User: The target is a DUF1330 domain-containing protein from Mycobacteriaceae.

Target sequence: MTELPDISGALNDFPADAPVQMVNLLKFKEPDGLDSYLQYGAGVAPLLERAGAKVRYGGSMPAVLLGEEAKPWWDVILIVEYPTPAAFLEMVTSEEYAAVHVHRAAALERGELIATSNWPLTA

Starting antibody Fv, numbered sequentially along each chain, with H: marking heavy-chain residues, L: light-chain residues and no prefix the target's: VH: QVQLQQSGTELKKPGASVKISCKATGYDFLLEFIEWIKQRPGHGLEWIGEIFFLLHAKNYNENFKGKATFTANTSSNTVYMQLSSLTSEDSAVYYCARGENSGVIAYWGQGTLVTVSA VL: DIVMTQSQKFMSTSVGDRVSVTCKASQNVYYFLAWYQEKPGQSPKTLIYSVSIKMSGVPDRFTGSASGTDFTLTITNVQSEDLAEYFCQQSFSFPLTFGGGTKLEIK

The two are predicted to dock like this:
């Protein structure tokens, strides 16, 4: 079982009854990291469904237009929305998740998972 | 050239199920949403739900939970929608479509006619 | 659910005319609004997304605009091939919802 960092403290300041958006920044290992991530995707799908998670965005080929870095370190961004912080925590602390998370860990040269909340902007 | 090819017309009896396929040619579904849309005469267009291919992540319209089930086969670049417990209200044209991240539908499949009659 | 209302189900016009297809959202959908064209015997085709951005290959005579929750697809210099049903769709919140459609007849 792969140990996850203690993330419950980081989510304490998020509204308990509101959605949380998890920003995944991913750099895949060469040459087989993407294949491992596809394995993770297939395995995690029922857990995402049970948690009520919804993918909001997937993107690749990042370019820096303003900033200090010439190129982002990551290949892919995924934004996954969970209905509450608790829904996310229940999923990622489950034994079922630990069993599939090994494929995510094997896939990534580097990854970051960043929690965000809705920003109440209007168009 | 990007194309979405759907399986052919289905004639079914009430209570049966049907599985519609949607295969991409000319590109990979990897970071794509595939949308499913129902069209009945006089009822317009109705969003059934979507699947995000990389994670097999599904998002269903509440009105179709229990009716529709999405699956994907990554090796064949194909998604499927199964409709269960068919009734005459399920008689429609069903589209798969390529969804962009903002919920915009970029390309539509050719449609699959499902007819349910006793 | 966000209701998208196209109050005119049918419109009749002539080649060369200007026509406006309207769509009203039941709440603010900001710029998350698209227009689709369904010609007889064909599957729908995306015309416009983000209110006013045309898909590649869409003629200049098609334009989209918004005022609050009221959205308009304007067709100038209408051509015979514009005979179709036109649908609006919001993508601001799930479930994604479509307007009921407007059938445009060309005399």
């Amino acid at each position: 079982m792969t140990e996850l960092p203690d993330i419950s403290g980081a989510l304490n300041d998020f509204p308990a009854d509101a959605p949380v958006q998890m920003v995944n920044l991913l750099k895949f290992k060469e040459p087989d990291g993407l294949d491992s991530y596809l394995q993770y995707g297939a395995g995690v799908a029922p857990l995402l469904e049970r948690a009520g998670a919804k993918v909001r965005y997937g993107g690749s080929m990042p370019a820096v237009l303003l900033g200090e870095e010439a190129k982002p370190w990551w290949d892919v961004i995924l934004i996954v929305e969970y209905p509450t912080p608790a829904a996310f925590l229940e999923m990622v602390t489950s034994e079922e998740y630990a069993a599939v998370h090994v494929h995510r860990a094997a896939a990534l040269e580097r990854g970051e998972l960043i929690a965000t909340s809705n920003w109440p902007l209007t168009a | 050239q990007v194309q979405l090819q759907q399986s052919g017309t289905e004639l079914k009896k009430p209570g049966a199920s049907v599985k519609i396929s949607c295969k991409a040619t000319g590109y990979d579904f990897l970071l794509e949403f595939i949308e499913w849309i129902k069209q009945r005469p006089g009822h317009g267009l109705e969003w059934i739900g979507e699947i995000f291919f990389l994670l097999h992540a599904k998002n269903y319209n509440e009105n179709f939970k229990g009716k529709a089930t999405f699956t994907a086969n990554t090796s064949s670049n194909t998604v499927y929608m199964q409709l269960s417990s068919l009734t005459s209200e399920d008689s429609a044209v069903y589209y798969c479509a390529r969804g962009e991240n903002s919920g915009v539908i970029a390309y539509w499949g050719q449609g699959t006619l499902v007819t349910v009659s006793a | 659910d966000i209701v998208m209302t196209q109050s005119q189900k049918f419109m009749s016009t002539s080649v060369g005319d200007r026509v406006s297809v309207t769509c009203k959202a039941s709440q603010n959908v900001y710029y998350f609004l698209a227009w689709y064209q369904e010609k007889p015997g064909q599957s729908p085709k995306t015309l416009i997304y983000s209110v006013s951005i045309k898909m590649s290959g869409v003629p200049d005579r098609f334009t989209g605009s918004a005022s609050g929750t009221d959205f308009t697809l304007t067709i100038t210099n209408v051509q015979s091939e514009d005979l179709a049903e036109y649908f609006c769709q919001q993508s601001f919140s799930f479930p994604l919802t479509f307007g009921g459609g407007t059938k445009l007849e060309i005399k």

Advisor: All the structures and binding effects discussed here come from computer prediction, not from laboratory measurement.

User: Is the H:L55M design predicted to be the better binder?

Advisor: No, it is predicted to be worse. In CDR-H2, H:L55 rests against the target's helical residues Y37, Y40 and L48. Methionine keeps those and also reaches G41, V55 and L78, while H:A57 picks up V55. The wider reach does not explain the loss, though a flexible chain may cost more to hold in place than leucine does. The starting sequence remains the working design.

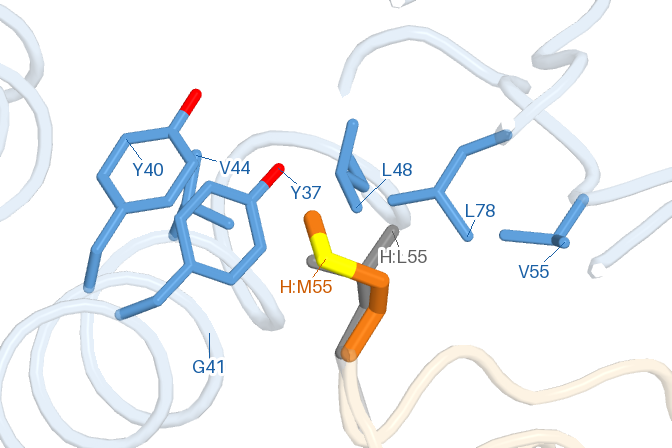
H:L55M among Y37, Y40, G41, L48, V55 and L78, with the old side chain gray, the new one orange and target residues blue. Dashes in these pictures mark polar contacts in a single prediction; some don't hold up in repeat predictions, and the text doesn't count them.

User: Is H:D28R an upgrade over the working design?

Advisor: Yes, it is a predicted upgrade. The aspartate in CDR-H1 has no lasting contact with the target, whereas arginine forms a salt bridge with D35. A long, positive side chain probably suits this acidic spot better than a short, negative one. Elsewhere, framework residue H:T74 meets L38, and H:L55 lets go of Y37 and Y40. The working design now carries H:D28R.

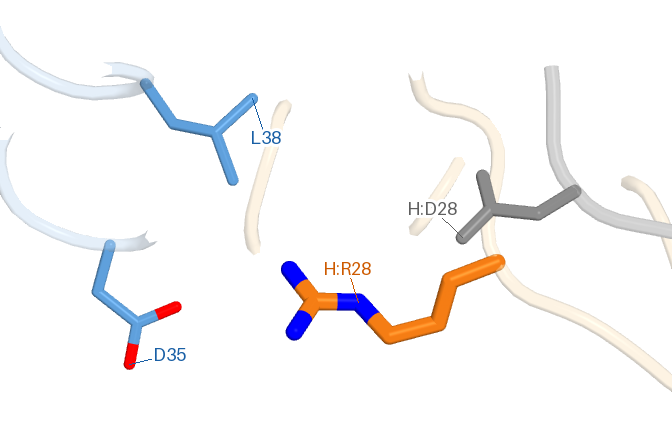
H:D28R beside the target's D35 and L38.

User: Would H:F52I bind more weakly than the working design, or more strongly?

Advisor: Much more weakly, the prediction says. H:F52, in CDR-H2, lies against V55, G58 and L78 on the target's strands. With isoleucine there, the antibody has no reliable placement, so there are no new contacts to read. Glycine's lack of a side chain leaves room for a flat ring to approach, and a branched aliphatic group may be a poor substitute.

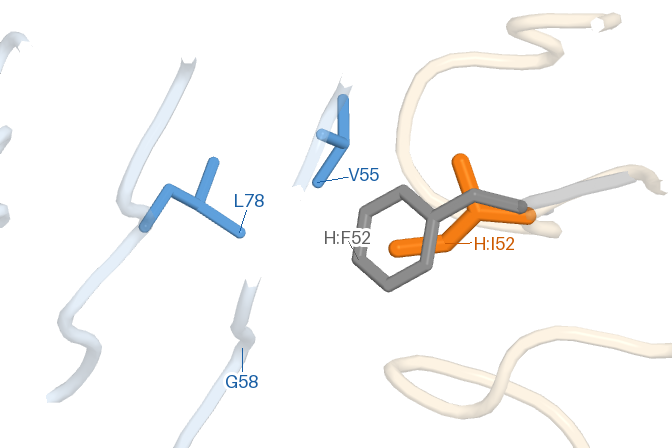
H:F52I with V55, G58 and L78.

User: Is H:F52W bad news for binding?

Advisor: Yes, predicted binding suffers badly, and the way the two proteins meet becomes uncertain. Tryptophan is flat and aromatic like phenylalanine, but its double ring may be too large for the space by V55, G58 and L78. Aromatic character alone does not appear to be enough.

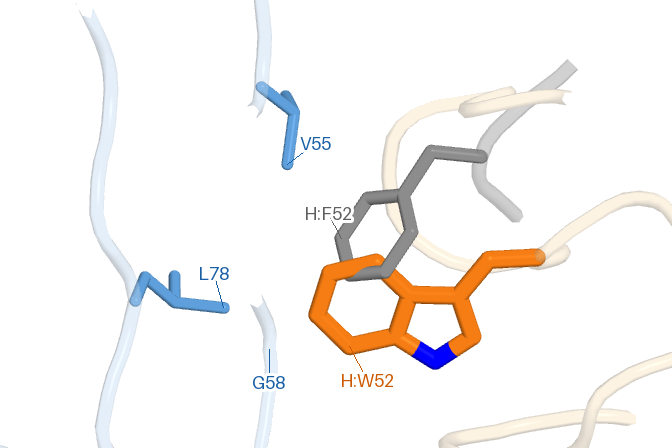
H:F52W shown against V55, G58 and L78.

User: Is the H:F52L design a stronger or weaker binder than the working design?

Advisor: Far weaker, as modelled, with no dependable binding arrangement. Leucine is hydrophobic and branches farther from the backbone than isoleucine, yet it fares no differently. That suggests V55, G58 and L78 call for phenylalanine's particular size and shape.

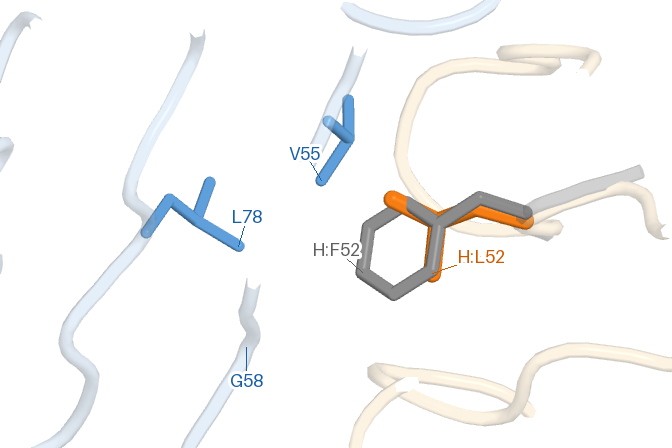
H:F52L near V55, G58 and L78.

User: Is the design with H:F33A and H:F52Y predicted to bind better?

Advisor: No, it is predicted to bind much worse. H:F33 in CDR-H1 and H:F52 both touch V55 in the working design. Alanine removes one ring, tyrosine adds a hydroxyl to the other in largely nonpolar surroundings, and the complex no longer takes a clear shape. Either swap could be responsible.

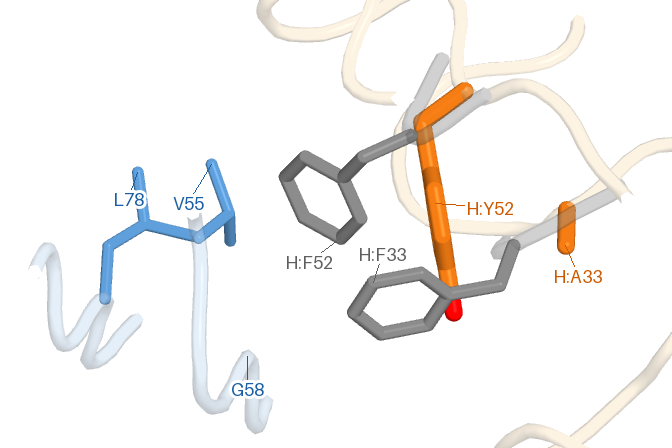
H:F33A and H:F52Y with the target's V55, G58 and L78.

User: Are H:L31M and H:F52L together an upgrade?

Advisor: No, they are a large predicted downgrade. H:L31, in CDR-H1, normally sits against G59, but this design cannot be placed on the target with any certainty. H:F52L does the same by itself, so all we learn about methionine at H:31 is that it does not make up for the missing ring.

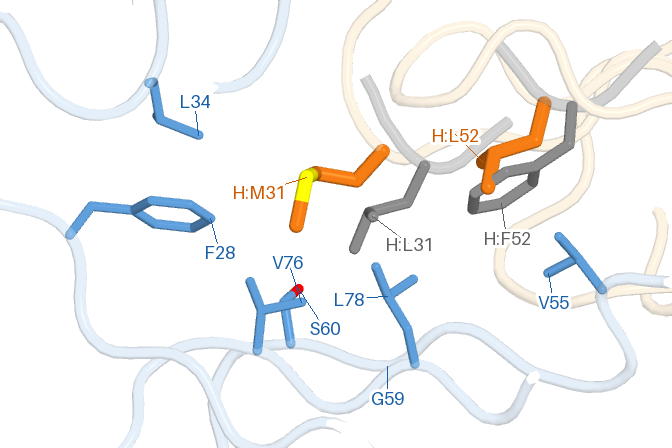
H:L31M and H:F52L amid target residues including V55, G59, S60, V76 and L78.

User: Would H:L54I with H:L55G weaken binding or strengthen it?

Advisor: It is expected to weaken it greatly. These CDR-H2 neighbors cover a hydrophobic patch, H:L54 touching Y37, L38 and L78, and H:L55 touching L48. After the swaps, no trustworthy arrangement emerges. Isoleucine moves the branch next to the backbone, while glycine removes a side chain and may loosen the loop. Their effects cannot be separated here.

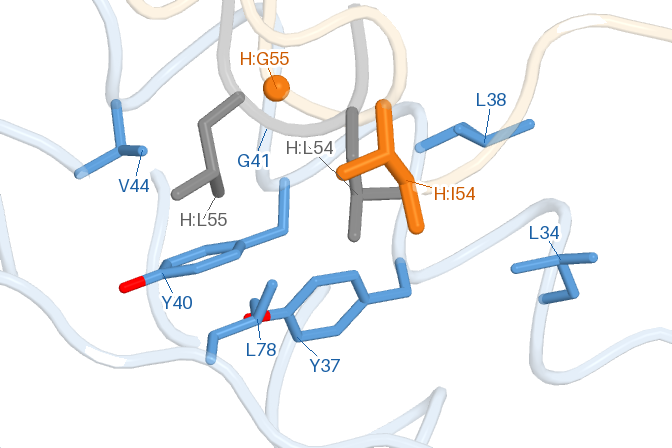
H:L54I and H:L55G near L34, Y37, L38, Y40, G41 and L78.

User: Is combining H:L31F and H:F33Y bad news for binding?

Advisor: Yes, computed binding falls sharply, and the antibody's position on the target is unresolved. Both swaps enlarge CDR-H1 side chains that lie against the strands, H:L31 at G59 and H:F33 at V55. Crowding or an awkwardly buried hydroxyl could be the cause, but neither swap is tested alone.

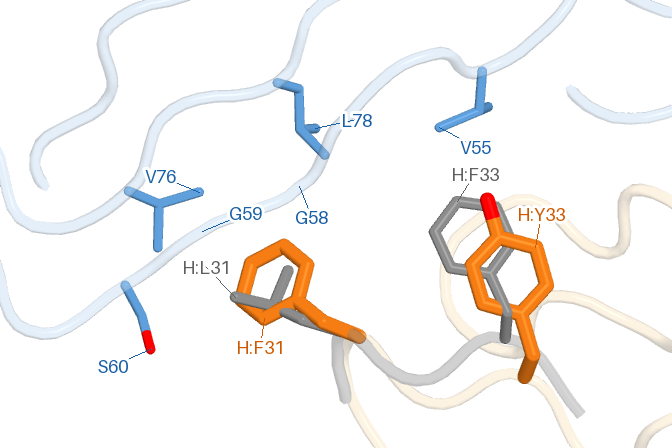
H:L31F and H:F33Y with V55, G58, G59, S60, V76 and L78.

User: Does H:F52G make a stronger or weaker binder?

Advisor: A far weaker one, by prediction. Glycine leaves no side chain to cover V55, G58 and L78, and no convincing complex forms. Since smaller, larger and differently shaped replacements all lose heavily, H:F52 looks like a closely fitted anchor.

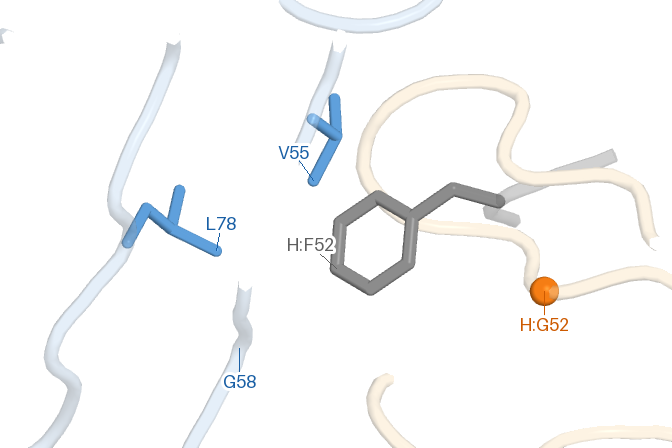
H:F52G alongside V55, G58 and L78.

User: Is the design with H:R28S and H:L31E predicted to be the better binder?

Advisor: No, it is predicted to be much worse, with no well-defined fit to the target. Serine gives up the charge that pairs with D35, and glutamate puts a negative charge where leucine meets G59. The starting design docks without that salt bridge, which casts suspicion on the glutamate, although the pair does not prove it.

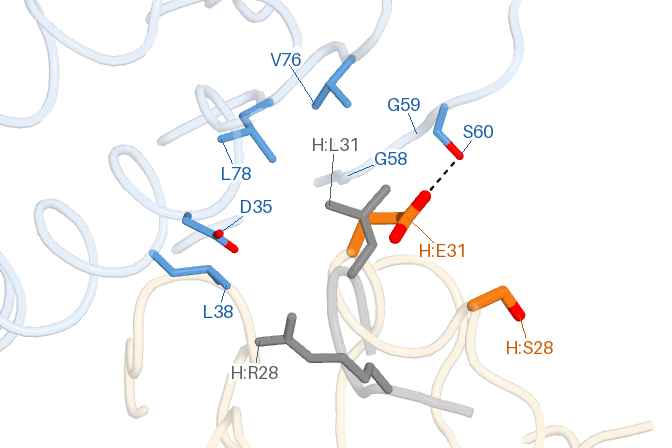
H:R28S and H:L31E with D35, L38, G58, G59, S60 and V76.

User: Is H:L31T with L:L96F an upgrade over the working design?

Advisor: No, it is a predicted downgrade. Threonine keeps leucine's contact with G59 and adds G58 and V76. L:96, in CDR-L3, makes no consistent contact as either residue. H:F33 gains R56 and Y57, and H:L55 regains Y37, but H:N101 in CDR-H3 loses its hydrogen bond to the backbone of G58. That bond may be worth more than the added packing, though it is unclear which swap disturbs it.

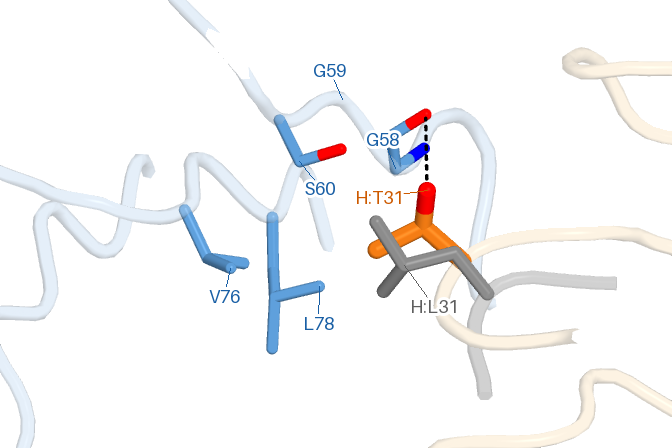
H:L31T next to G58, G59, S60, V76 and L78.

User: Would H:L55V with H:N101W bind more weakly or more strongly?

Advisor: Much more weakly, according to the prediction. Valine still reaches L48 and adds G41. Tryptophan keeps asparagine's contact with Y57 but loses the hydrogen bond to G58. Meanwhile H:F33 gains R56 and Y57, and L:F94 gains K54. A small amide can pair with a strand's backbone in a way a bulky ring may not manage, but the shorter side chain at H:55 could also contribute.

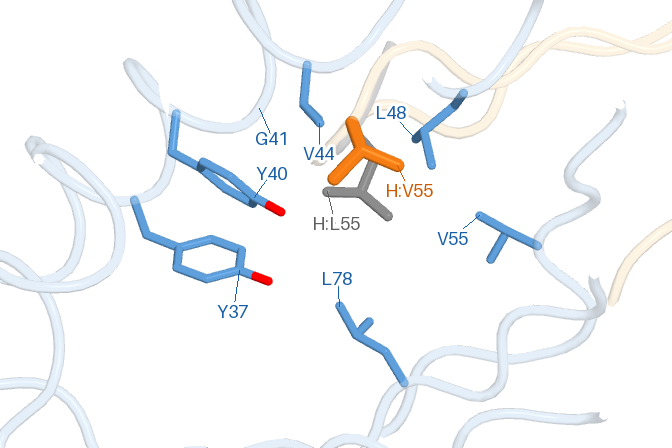
H:L55V among Y37, Y40, G41, V44, L48, V55 and L78.

User: Is pairing H:L55V with H:H56K bad news for binding?

Advisor: Yes, modelled binding drops a long way. Valine touches Y37 and G41 as well as L48. Next door in CDR-H2, histidine lies against A42 and A45, while lysine keeps only A45. A charged, flexible chain may suit those small nonpolar residues less well than a ring does. Valine appears in both this design and the previous one, so it is suspect too, but it is never tested alone.

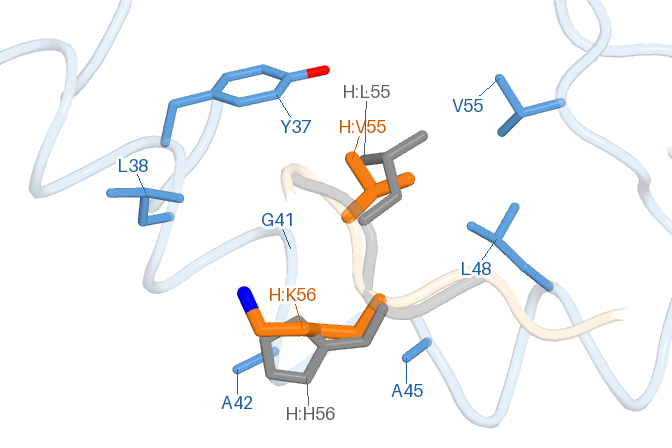
H:L55V and H:H56K with Y37, G41, A42, A45 and L48.

User: Is the design with H:L54M and L:I53T a stronger or weaker binder than the working design?

Advisor: Stronger, as predicted. Methionine touches the same Y37, L38 and L78 as leucine, and L:53, in CDR-L2, has no persistent target contact before or after. Around them, H:L30 gains L38, and H:L55 gains Y37 and L78. Methionine's flexibility may let the neighboring side chains settle more closely, but the swaps come together, so neither can take the credit alone. Both enter the working design.

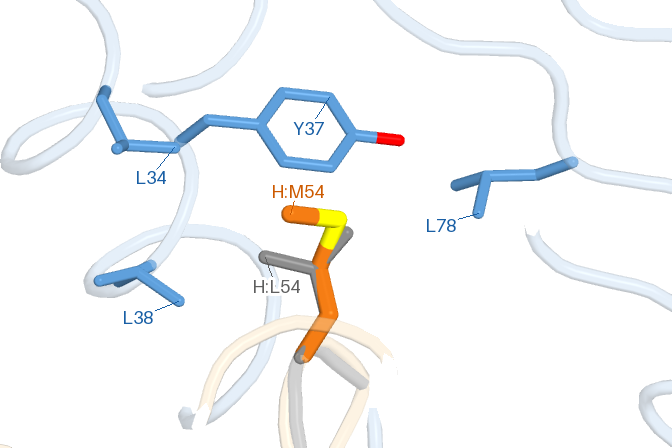
H:L54M with L34, Y37, L38 and L78.

User: Which design comes out best overall, and what does this target want from a binder?

Advisor: The best carries H:D28R, H:L54M and L:I53T. It is predicted to bind better than the start, with moderate confidence in the modelled interface.

Final sequence: VH: QVQLQQSGTELKKPGASVKISCKATGYRFLLEFIEWIKQRPGHGLEWIGEIFFMLHAKNYNENFKGKATFTANTSSNTVYMQLSSLTSEDSAVYYCARGENSGVIAYWGQGTLVTVSA VL: DIVMTQSQKFMSTSVGDRVSVTCKASQNVYYFLAWYQEKPGQSPKTLIYSVSTKMSGVPDRFTGSASGTDFTLTITNVQSEDLAEYFCQQSFSFPLTFGGGTKLEIK

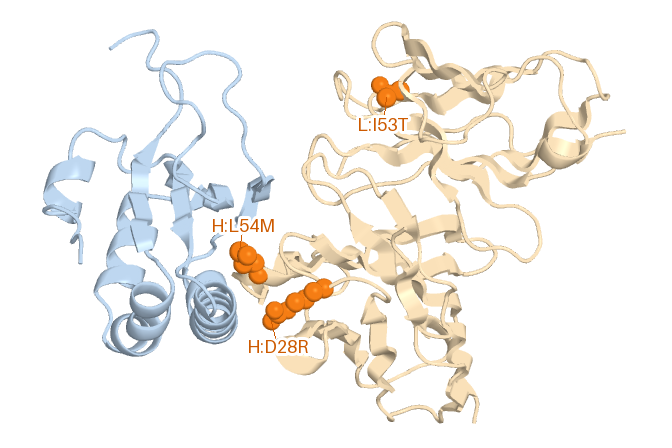
The whole final complex, with the target pale blue, the binder pale orange and the side chains that differ from the start as orange spheres.

The predictions favor a largely hydrophobic heavy-chain surface spanning the target's helices and strands. The clearest requirement is phenylalanine at H:52, over V55, G58 and L78. Around it they favor methionine or leucine at H:54 against Y37, L38 and L78, leucine at H:55 against Y37, L48 and L78, and arginine at H:28 to pair with D35.

On evidence from paired swaps only, they also favor keeping H:L31 by G59, H:F33 on V55, H:H56 on A42 and H:N101 bonded to the backbone of G58. In the final model, H:L30 and H:T74 add packing at L38, and H:N59 forms a hydrogen bond with K54, though none of these three is varied.

The changes to avoid are replacing H:F52, putting methionine at H:55 and, less certainly, shrinking H:55, putting charge at H:31 or H:56, or giving up the G58 hydrogen bond. Touching more of this target does not by itself improve predicted binding.